# A helical minibinder against peptidase S51 dipeptidase E

The starting design was a 63-residue minibinder whose three helices lay against peptidase S51 dipeptidase E from Erysipelotrichales. All structures and binding effects described here came from computation rather than experiment.

Target sequence: MNILLSSYDFHEEWAQDIIRPLLHQDMKVVVIPFSFDEKEVKTVDDYDQHYGVHGQHIPYILRPFHYYGIDDIEFVDYFRDDKETVQKKVMSADILFFTGGLPDQYFERLKQFELIPLIQKSSALIIGASAGAMIQFDHYHITPDDDYPEYHYQKGLGLVSGFEIEVHYCHSPVQDMGIQRVIEEKGLPTYTVANDGGILCYQDKLIPFGNAYLVNNSEDKEIFF

Starting binder sequence: MNALDALNEGLGELVEELANAGDPKEAYEALQRAADEIPSPATKLLVKKIIKDHMRKWKERNQ

Predicted complex (target, then binder):
Amino acid sequence: MNILLSSYDFHEEWAQDIIRPLLHQDMKVVVIPFSFDEKEVKTVDDYDQHYGVHGQHIPYILRPFHYYGIDDIEFVDYFRDDKETVQKKVMSADILFFTGGLPDQYFERLKQFELIPLIQKSSALIIGASAGAMIQFDHYHITPDDDYPEYHYQKGLGLVSGFEIEVHYCHSPVQDMGIQRVIEEKGLPTYTVANDGGILCYQDKLIPFGNAYLVNNSEDKEIFF
Amino acid sequence: MNALDALNEGLGELVEELANAGDPKEAYEALQRAADEIPSPATKLLVKKIIKDHMRKWKERNQ
């Protein structure tokens, strides 16, 4: 089961009806914060400014889980944990949480620790925001932005397929052109996901919630008796 | 088993019971009307899709 978000704010009212029934206070969360930009994070001290105990992202990652009464939250440490430790932490999760950042560097770091098969076989609930949502796909489009100046496709984890998403949707002309292009090139159902929106992926069912919408409506076939 | 899996199984049992006991079309339509009473748009869509999926599988077994 997969949850695709643009922000970490899934404790807010727009997400509660879908998220609350899925979470239990006894669950263990494992955060895999490998989405960081290599230009910003070169050393363990740089990493600690982002994801160390007092890292800038930590309060925003913890807050939604704390809202639902989940306190068992463990972080994989890119610089300090060896491969065996990383894999053991990932395998212990009831919830795997994927952070925002750069999705291609994220994927390469997951490969570096041989995590891809473990994640694909995991029975955990998988929640990801921004890059952490995008990497859950088999393949996904990148609408041009400051980090990726050209439209292209990237390979992901292969956890979900058969549709596309535009994260951080804010009705910009660049995003609308990216959506139009992926619809023309792939012909797949395509969703907008604003910062206050998400998609639940459950047994081939796609359930947009909050400010998330299907752009190219495909008719569901009626049941004929 | 999480709450969503429990809901899915419960709806599957309900579809099976009602479709076998009477007219499967009437059973499906009644379940969809009951789901239409759900206030949350996302939860309503989820429940309606679960019912539809179970009825499709029931029909495939009972053609």

Binder helix 1 rested on target Pro21, Leu22 and Tyr202. Helix 3 ran from target Ile18 across the strand carrying Lys205, Ile207 and Phe209, then joined helix 2 in holding the target's C-terminal tail around Ile223 and Phe225. All mutations were in the binder, each made on the best design up to that point, called the working design.

## The target's strands and the binder's helix 1

The first mutant combined p.Asn8Asp and p.Pro24Ala. In helix 1, Asn8 had leaned on target Tyr202 and hydrogen-bonded to it and Gln203, while Pro24 in helix 2 had touched target Phe225. The pair was predicted to improve binding and became the working design. Both new residues kept those contacts, binder Lys49 gained a salt bridge to target Asp220, and binder Lys59 reached target Phe225. A carboxylate may accept hydrogen bonds more strongly than an amide, but neither mutation could be credited alone.

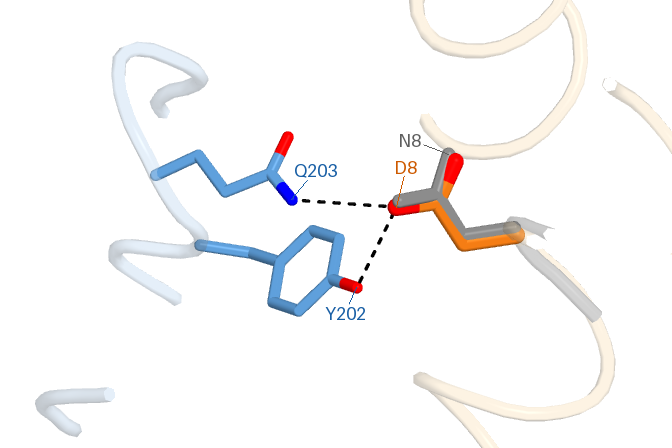
The p.Asn8Asp site with target Tyr202 and Gln203, showing the old side chain in gray, the new one in orange and target residues in blue. The close-ups each come from a single predicted structure, whose polar contacts are dashed; some don't hold up in repeat predictions, and the text doesn't count them.

Next, p.Leu46Arg replaced a helix 3 leucine that sat against target Leu200 and Ile207. It was predicted to impair binding severely and was dropped. No reliable bound arrangement emerged, probably because a long, charged side chain is costly to bury among aliphatic residues.

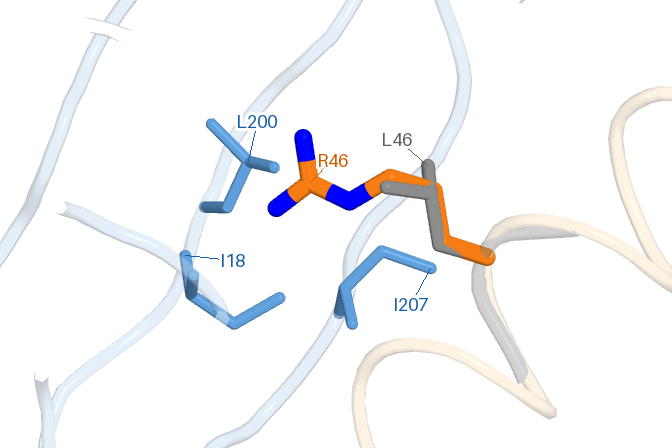
The p.Leu46Arg site, overlaid on the earlier pose, with target Ile18, Leu200 and Ile207.

In helix 1, p.Glu13Gln neutralized a residue with no lasting target contact. Predicted binding was essentially unchanged, and Glu13 stayed. The glutamine also remained clear of the target, which likely explained the indifference, although a salt bridge appeared between binder Lys52 and target Asp220.

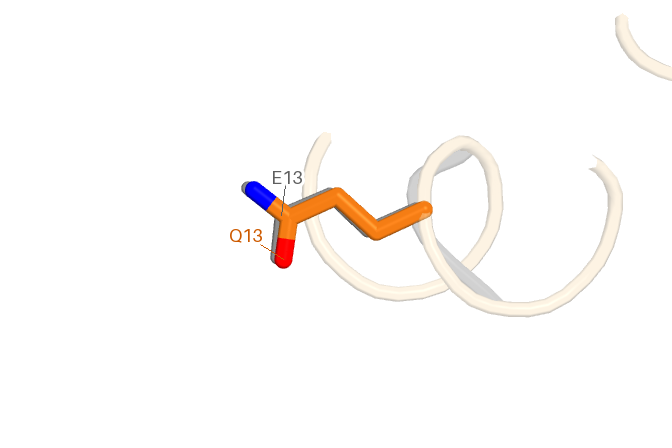
The p.Glu13Gln site, with no target residue near enough to draw.

## The target's tail and the Tyr202 region

The mutation p.Lys59Val changed a helix 3 lysine that touched target Phe225 and hydrogen-bonded to the backbone of target Phe224. Modelled binding held level, so the working design kept Lys59. Valine met target Ile223 and Phe225, and binder Arg56 settled on Ile223, but the backbone bond and the bridge from binder Lys49 to target Asp220 disappeared. Added nonpolar contact may have offset the polar losses.

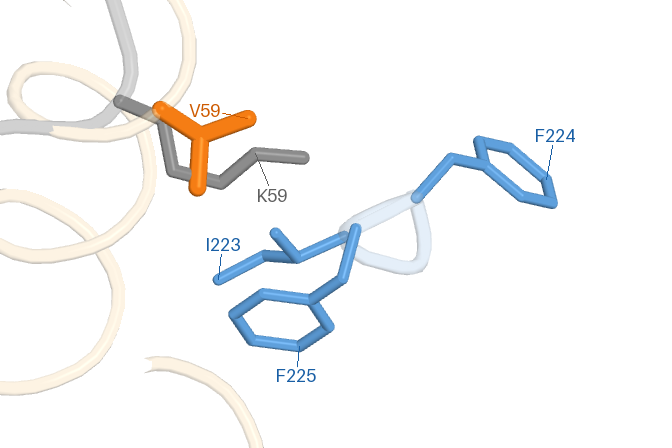
The p.Lys59Val site with target Ile223, Phe224 and Phe225.

Another helix 3 mutant paired p.Ile50Phe with p.Lys59Trp. Ile50 had rested on target Lys205, and Lys59 had held target Phe224 and Phe225. Together the mutations were predicted to impair binding greatly, and neither was kept. Trp59 preserved the lysine's contacts, while Phe50 extended to target Tyr202. Binder Asp8 lost its hydrogen bonds to target Tyr202 and Gln203, and binder Ala24 left Phe225. The phenyl ring may have crowded the Asp8 site, though the tryptophan could also have contributed.

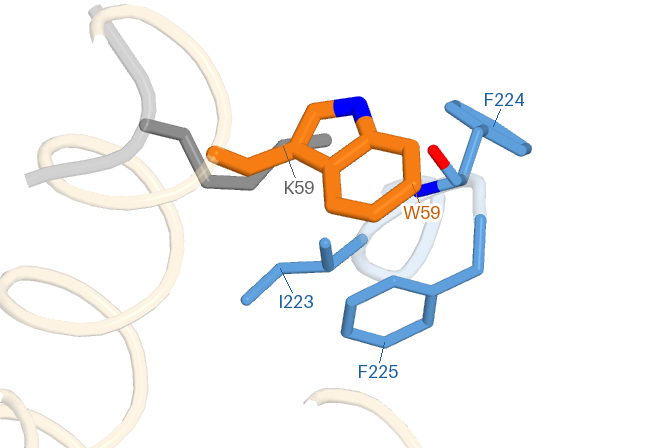
The p.Lys59Trp site with target Ile223, Phe224 and Phe225.

Two leucines changed in p.Leu4Gly with p.Leu46Trp. Leu4 in helix 1 had nestled among target Met1, Leu22 and Tyr202, and Leu46 had covered target Leu200 and Ile207. This combination was predicted to impair binding sharply and was set aside. The binder could not be placed with confidence. Glycine presumably emptied one hydrophobic site while tryptophan overfilled the other, and either might have sufficed.

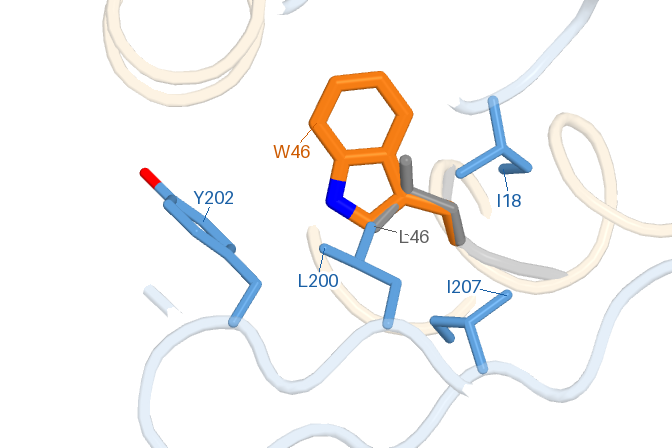
The p.Leu46Trp site, overlaid on the earlier pose, with target Ile18, Leu200, Tyr202 and Ile207.

The mutations p.Asp8Gln and p.Asp53Glu each lengthened a polar side chain. Asp8 had hydrogen-bonded to target Tyr202 and Gln203, while Asp53 in helix 3 had formed a salt bridge with target Lys205, close to the target's like-charged Asp204. The changes were predicted to impair binding heavily, so both aspartates stayed. No dependable complex was obtained. Extra length may have misplaced the polar groups, since hydrogen bonds are sensitive to distance and angle, but the two effects were not separated.

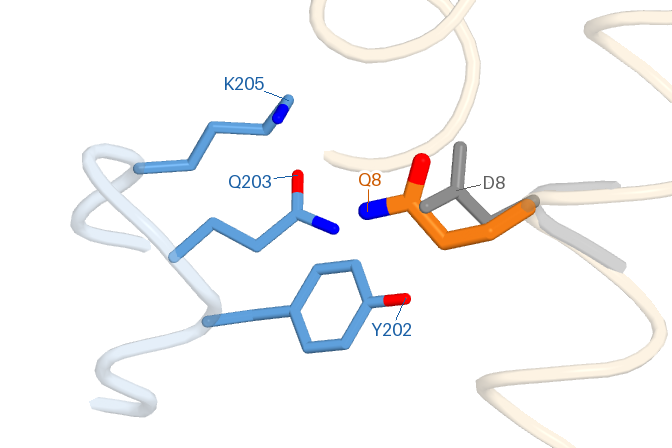
The p.Asp8Gln site, overlaid on the earlier pose, with target Tyr202, Gln203 and Lys205.

## Binder helices 2 and 3 around the tail

One mutant carried p.Tyr28Lys and p.Ile50Leu. Tyr28 in helix 2 had lain across target Ile223 and Phe225, and Ile50 against target Lys205. The pair was predicted to impair binding and was not adopted. Lys28 found no stable partner, and binder Ala24 and Lys25 lost Phe225, suggesting that the aromatic ring had helped seat the tail. Leu50 added contact with target Tyr202 as binder Asp8 lost its hydrogen bond there. This echoed Phe50, so side-chain shape at position 50 may also have mattered.

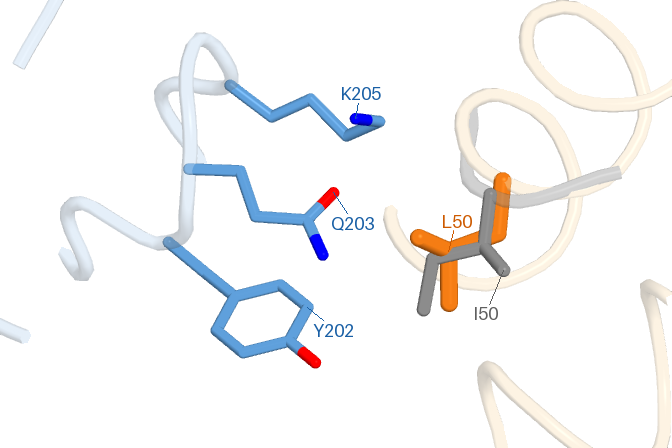
The p.Ile50Leu site with target Tyr202, Gln203 and Lys205.

Then p.Lys25Glu was combined with p.Lys57Arg. Lys25 in helix 2 had touched target Phe225, whereas Lys57 in helix 3 had no regular target partner. These mutations were predicted to impair binding markedly, and both lysines were retained. Glu25 lost the tail, and Arg57 sat near the positive charge of target Lys205. Binder Tyr28 also came off target Ile223 and Phe225, and binder Leu45 off target Ile207. A loosened tail and charge repulsion were both plausible causes.

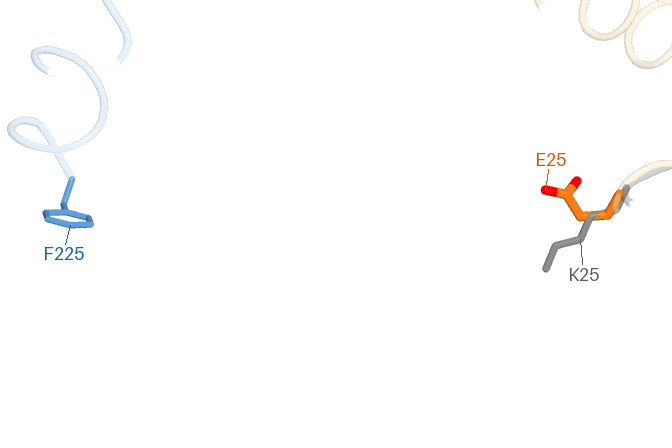
The p.Lys25Glu site with target Phe225.

The single mutation p.Lys25Arg altered the same lysine beside target Phe225. It made no appreciable difference to predicted binding and was not carried forward. Arginine maintained the contact, consistent with either long, positive side chain being able to lie along an aromatic ring.

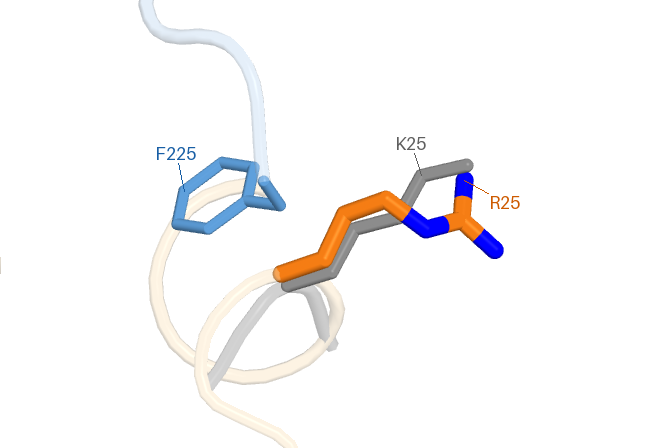
The p.Lys25Arg site with target Phe225.

In helix 3, p.Lys52Tyr accompanied p.Arg56Asn. Lys52 had hydrogen-bonded to the backbone of target Lys221 and leaned on Ile223, two residues that binder Arg56 only grazed. The double change was predicted to impair binding substantially and was discarded. Tyr52 instead touched target Ser172 and Pro173, Asn56 made no persistent contact, and binder Lys49 lost its bridge to target Asp220. Giving up polar links to the tail probably contributed, although neither mutation was examined alone.

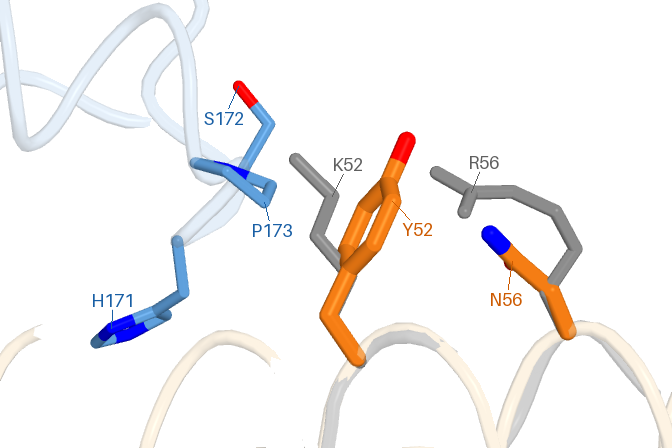
The p.Lys52Tyr and p.Arg56Asn sites, with the old binder overlaid on the new pose beside target His171, Ser172 and Pro173.

Nearby, p.Met55Val shortened a helix 3 side chain that touched target Ile223 and Phe225. It was predicted to improve binding and entered the working design. Valine kept both partners. Farther away, binder Asn2 met target Leu22, binder Ala3 formed a backbone-to-backbone hydrogen bond with target Pro21, and binder Ile50 reached target Tyr202 without displacing the Asp8 bonds. A compact, less flexible side chain may have let the whole binder settle, but the local contacts did not explain the gain.

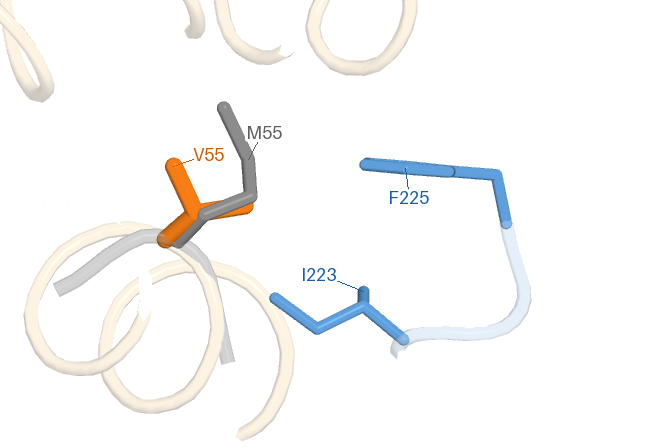
The p.Met55Val site with target Ile223 and Phe225.

On that background, p.Glu29Asp trimmed a helix 2 residue that made no sustained contact with the target. Computed binding stayed about the same, and Glu29 remained. Aspartate was likewise unengaged, so length probably mattered little there.

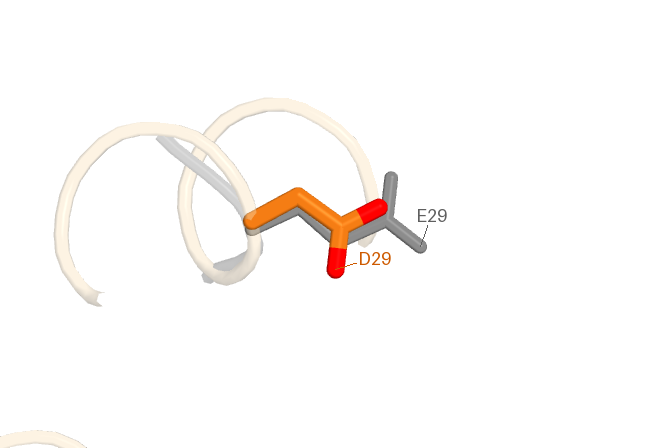
The p.Glu29Asp site, with no target residue within drawing range.

## The target's helix from Asp17 to Leu22

The mutations p.Ala6Lys and p.Thr43Ile came together. Ala6 in helix 1 had no consistent target contact, and Thr43 in helix 3 only brushed target Asp17 and Ile18. The predicted effect was neutral, and neither was adopted. Lys6 stayed free, while Ile43 lay more fully against both target residues. However, binder Asn2 left target Leu22, binder Ala3 lost its bond to target Pro21, and binder Ala42 left target Phe209, possibly cancelling the local gain.

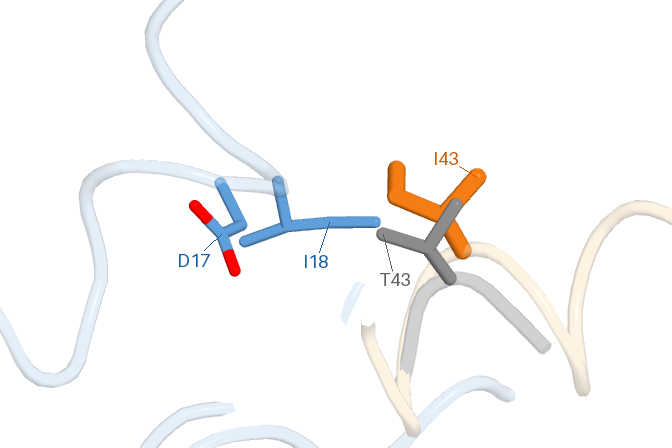
The p.Thr43Ile site in the double mutant, with target Asp17 and Ile18.

Within helix 1, p.Leu4Glu was paired with p.Asp8Gly. Leu4 had contacted target Met1, Leu22 and Tyr202, and Asp8 had bonded to target Tyr202 and Gln203. The mutations were predicted to impair binding drastically, leaving the working design as it was. No convincing binding mode was found. Placing a charge in a hydrophobic site while removing a hydrogen-bonding side chain likely undermined this helix's hold, in unknown proportions.

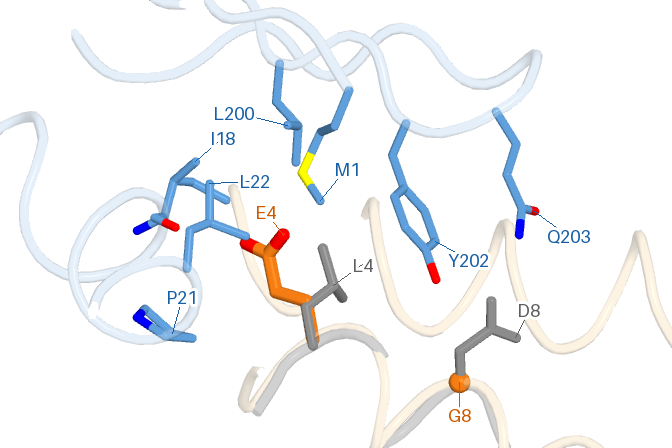
The p.Leu4Glu and p.Asp8Gly sites, overlaid on the earlier pose, with target Met1, Ile18, Pro21, Leu22, Leu200, Tyr202 and Gln203.

A helix 3 mutant joined p.Ala42Leu to p.Lys52Asp. Ala42 had fitted against target Ile18 and Phe209, and Lys52 had engaged target Ile223 and the Lys221 backbone. This pairing was predicted to impair binding strongly and was abandoned. Its position on the target remained uncertain. Leucine may have been too bulky for the alanine's niche, or aspartate, unable to donate the lysine's hydrogen bond, may have been repelled by the acidic tail.

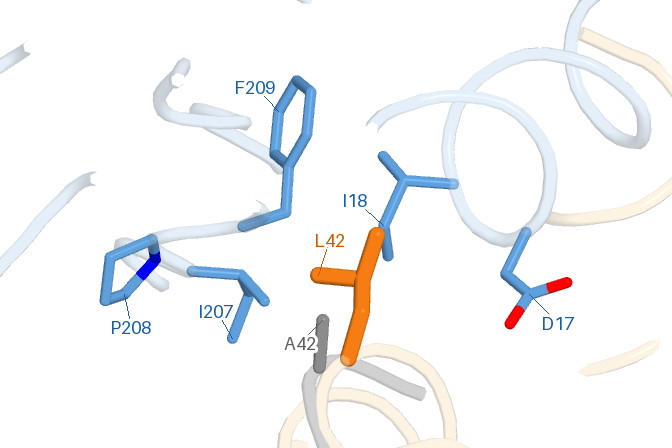
The p.Ala42Leu site, overlaid on the earlier pose, with target Asp17, Ile18, Ile207, Pro208 and Phe209.

On its own, p.Thr43Ile replaced the threonine that skimmed target Asp17 and Ile18. Predicted binding hardly moved, and Thr43 was kept. Isoleucine again pressed against both residues, while binder Asn2 lost target Leu22, binder Ala3 lost its bond to target Pro21, and binder Leu46 lost target Leu200. The larger side chain seemed to trade contacts elsewhere for its own.

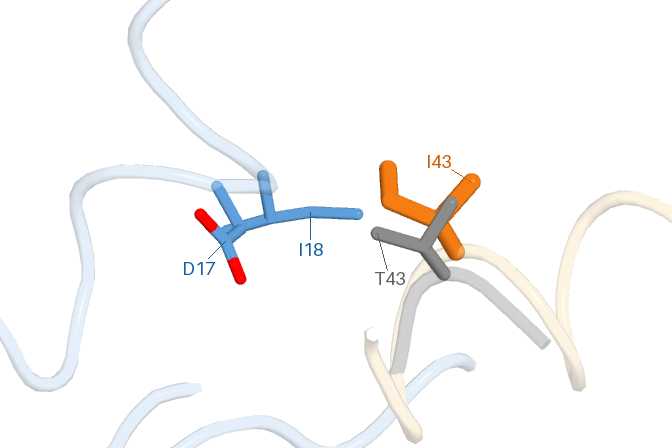
The p.Thr43Ile site in the single mutant, with target Asp17 and Ile18.

## The whole interface

The best design carried p.Asn8Asp, p.Pro24Ala and p.Met55Val. Together they were predicted to improve binding over the start, with a confidently modelled interface.

Final binder sequence: MNALDALDEGLGELVEELANAGDAKEAYEALQRAADEIPSPATKLLVKKIIKDHVRKWKERNQ

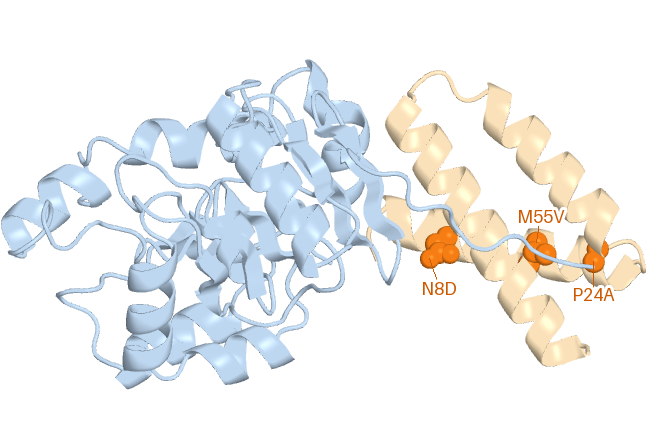
The final complex, with the target in pale blue, the binder in pale orange and side chains that differ from the start as orange spheres.

The predictions favored a binder with leucine-sized hydrophobic residues at positions 4 and 46, covering target Leu22, Leu200, Tyr202 and Ile207, and a small Ala42 beside target Ile18 and Phe209. Short acidic side chains suited the rim, with binder Asp8 facing target Tyr202 and Gln203, binder Asp53 facing target Lys205, and binder Ile50 fitting alongside. For the target's tail, the favored binder residues were aromatic Tyr28, compact Val55, hydrogen-bonding Lys52 and a long, positive residue at position 25.

Binder positions 6, 13, 29 and 43 tolerated the changes tried, as did position 59 with valine, without predicted benefit. The predictions argued against charge or large size changes in the hydrophobic sites, longer residues at 8 and 53, reshaping position 50, and acidic residues at 25 or 52. Of these warnings, only the one against arginine at position 46 rested on a single mutation, and the rest were inferred from paired changes.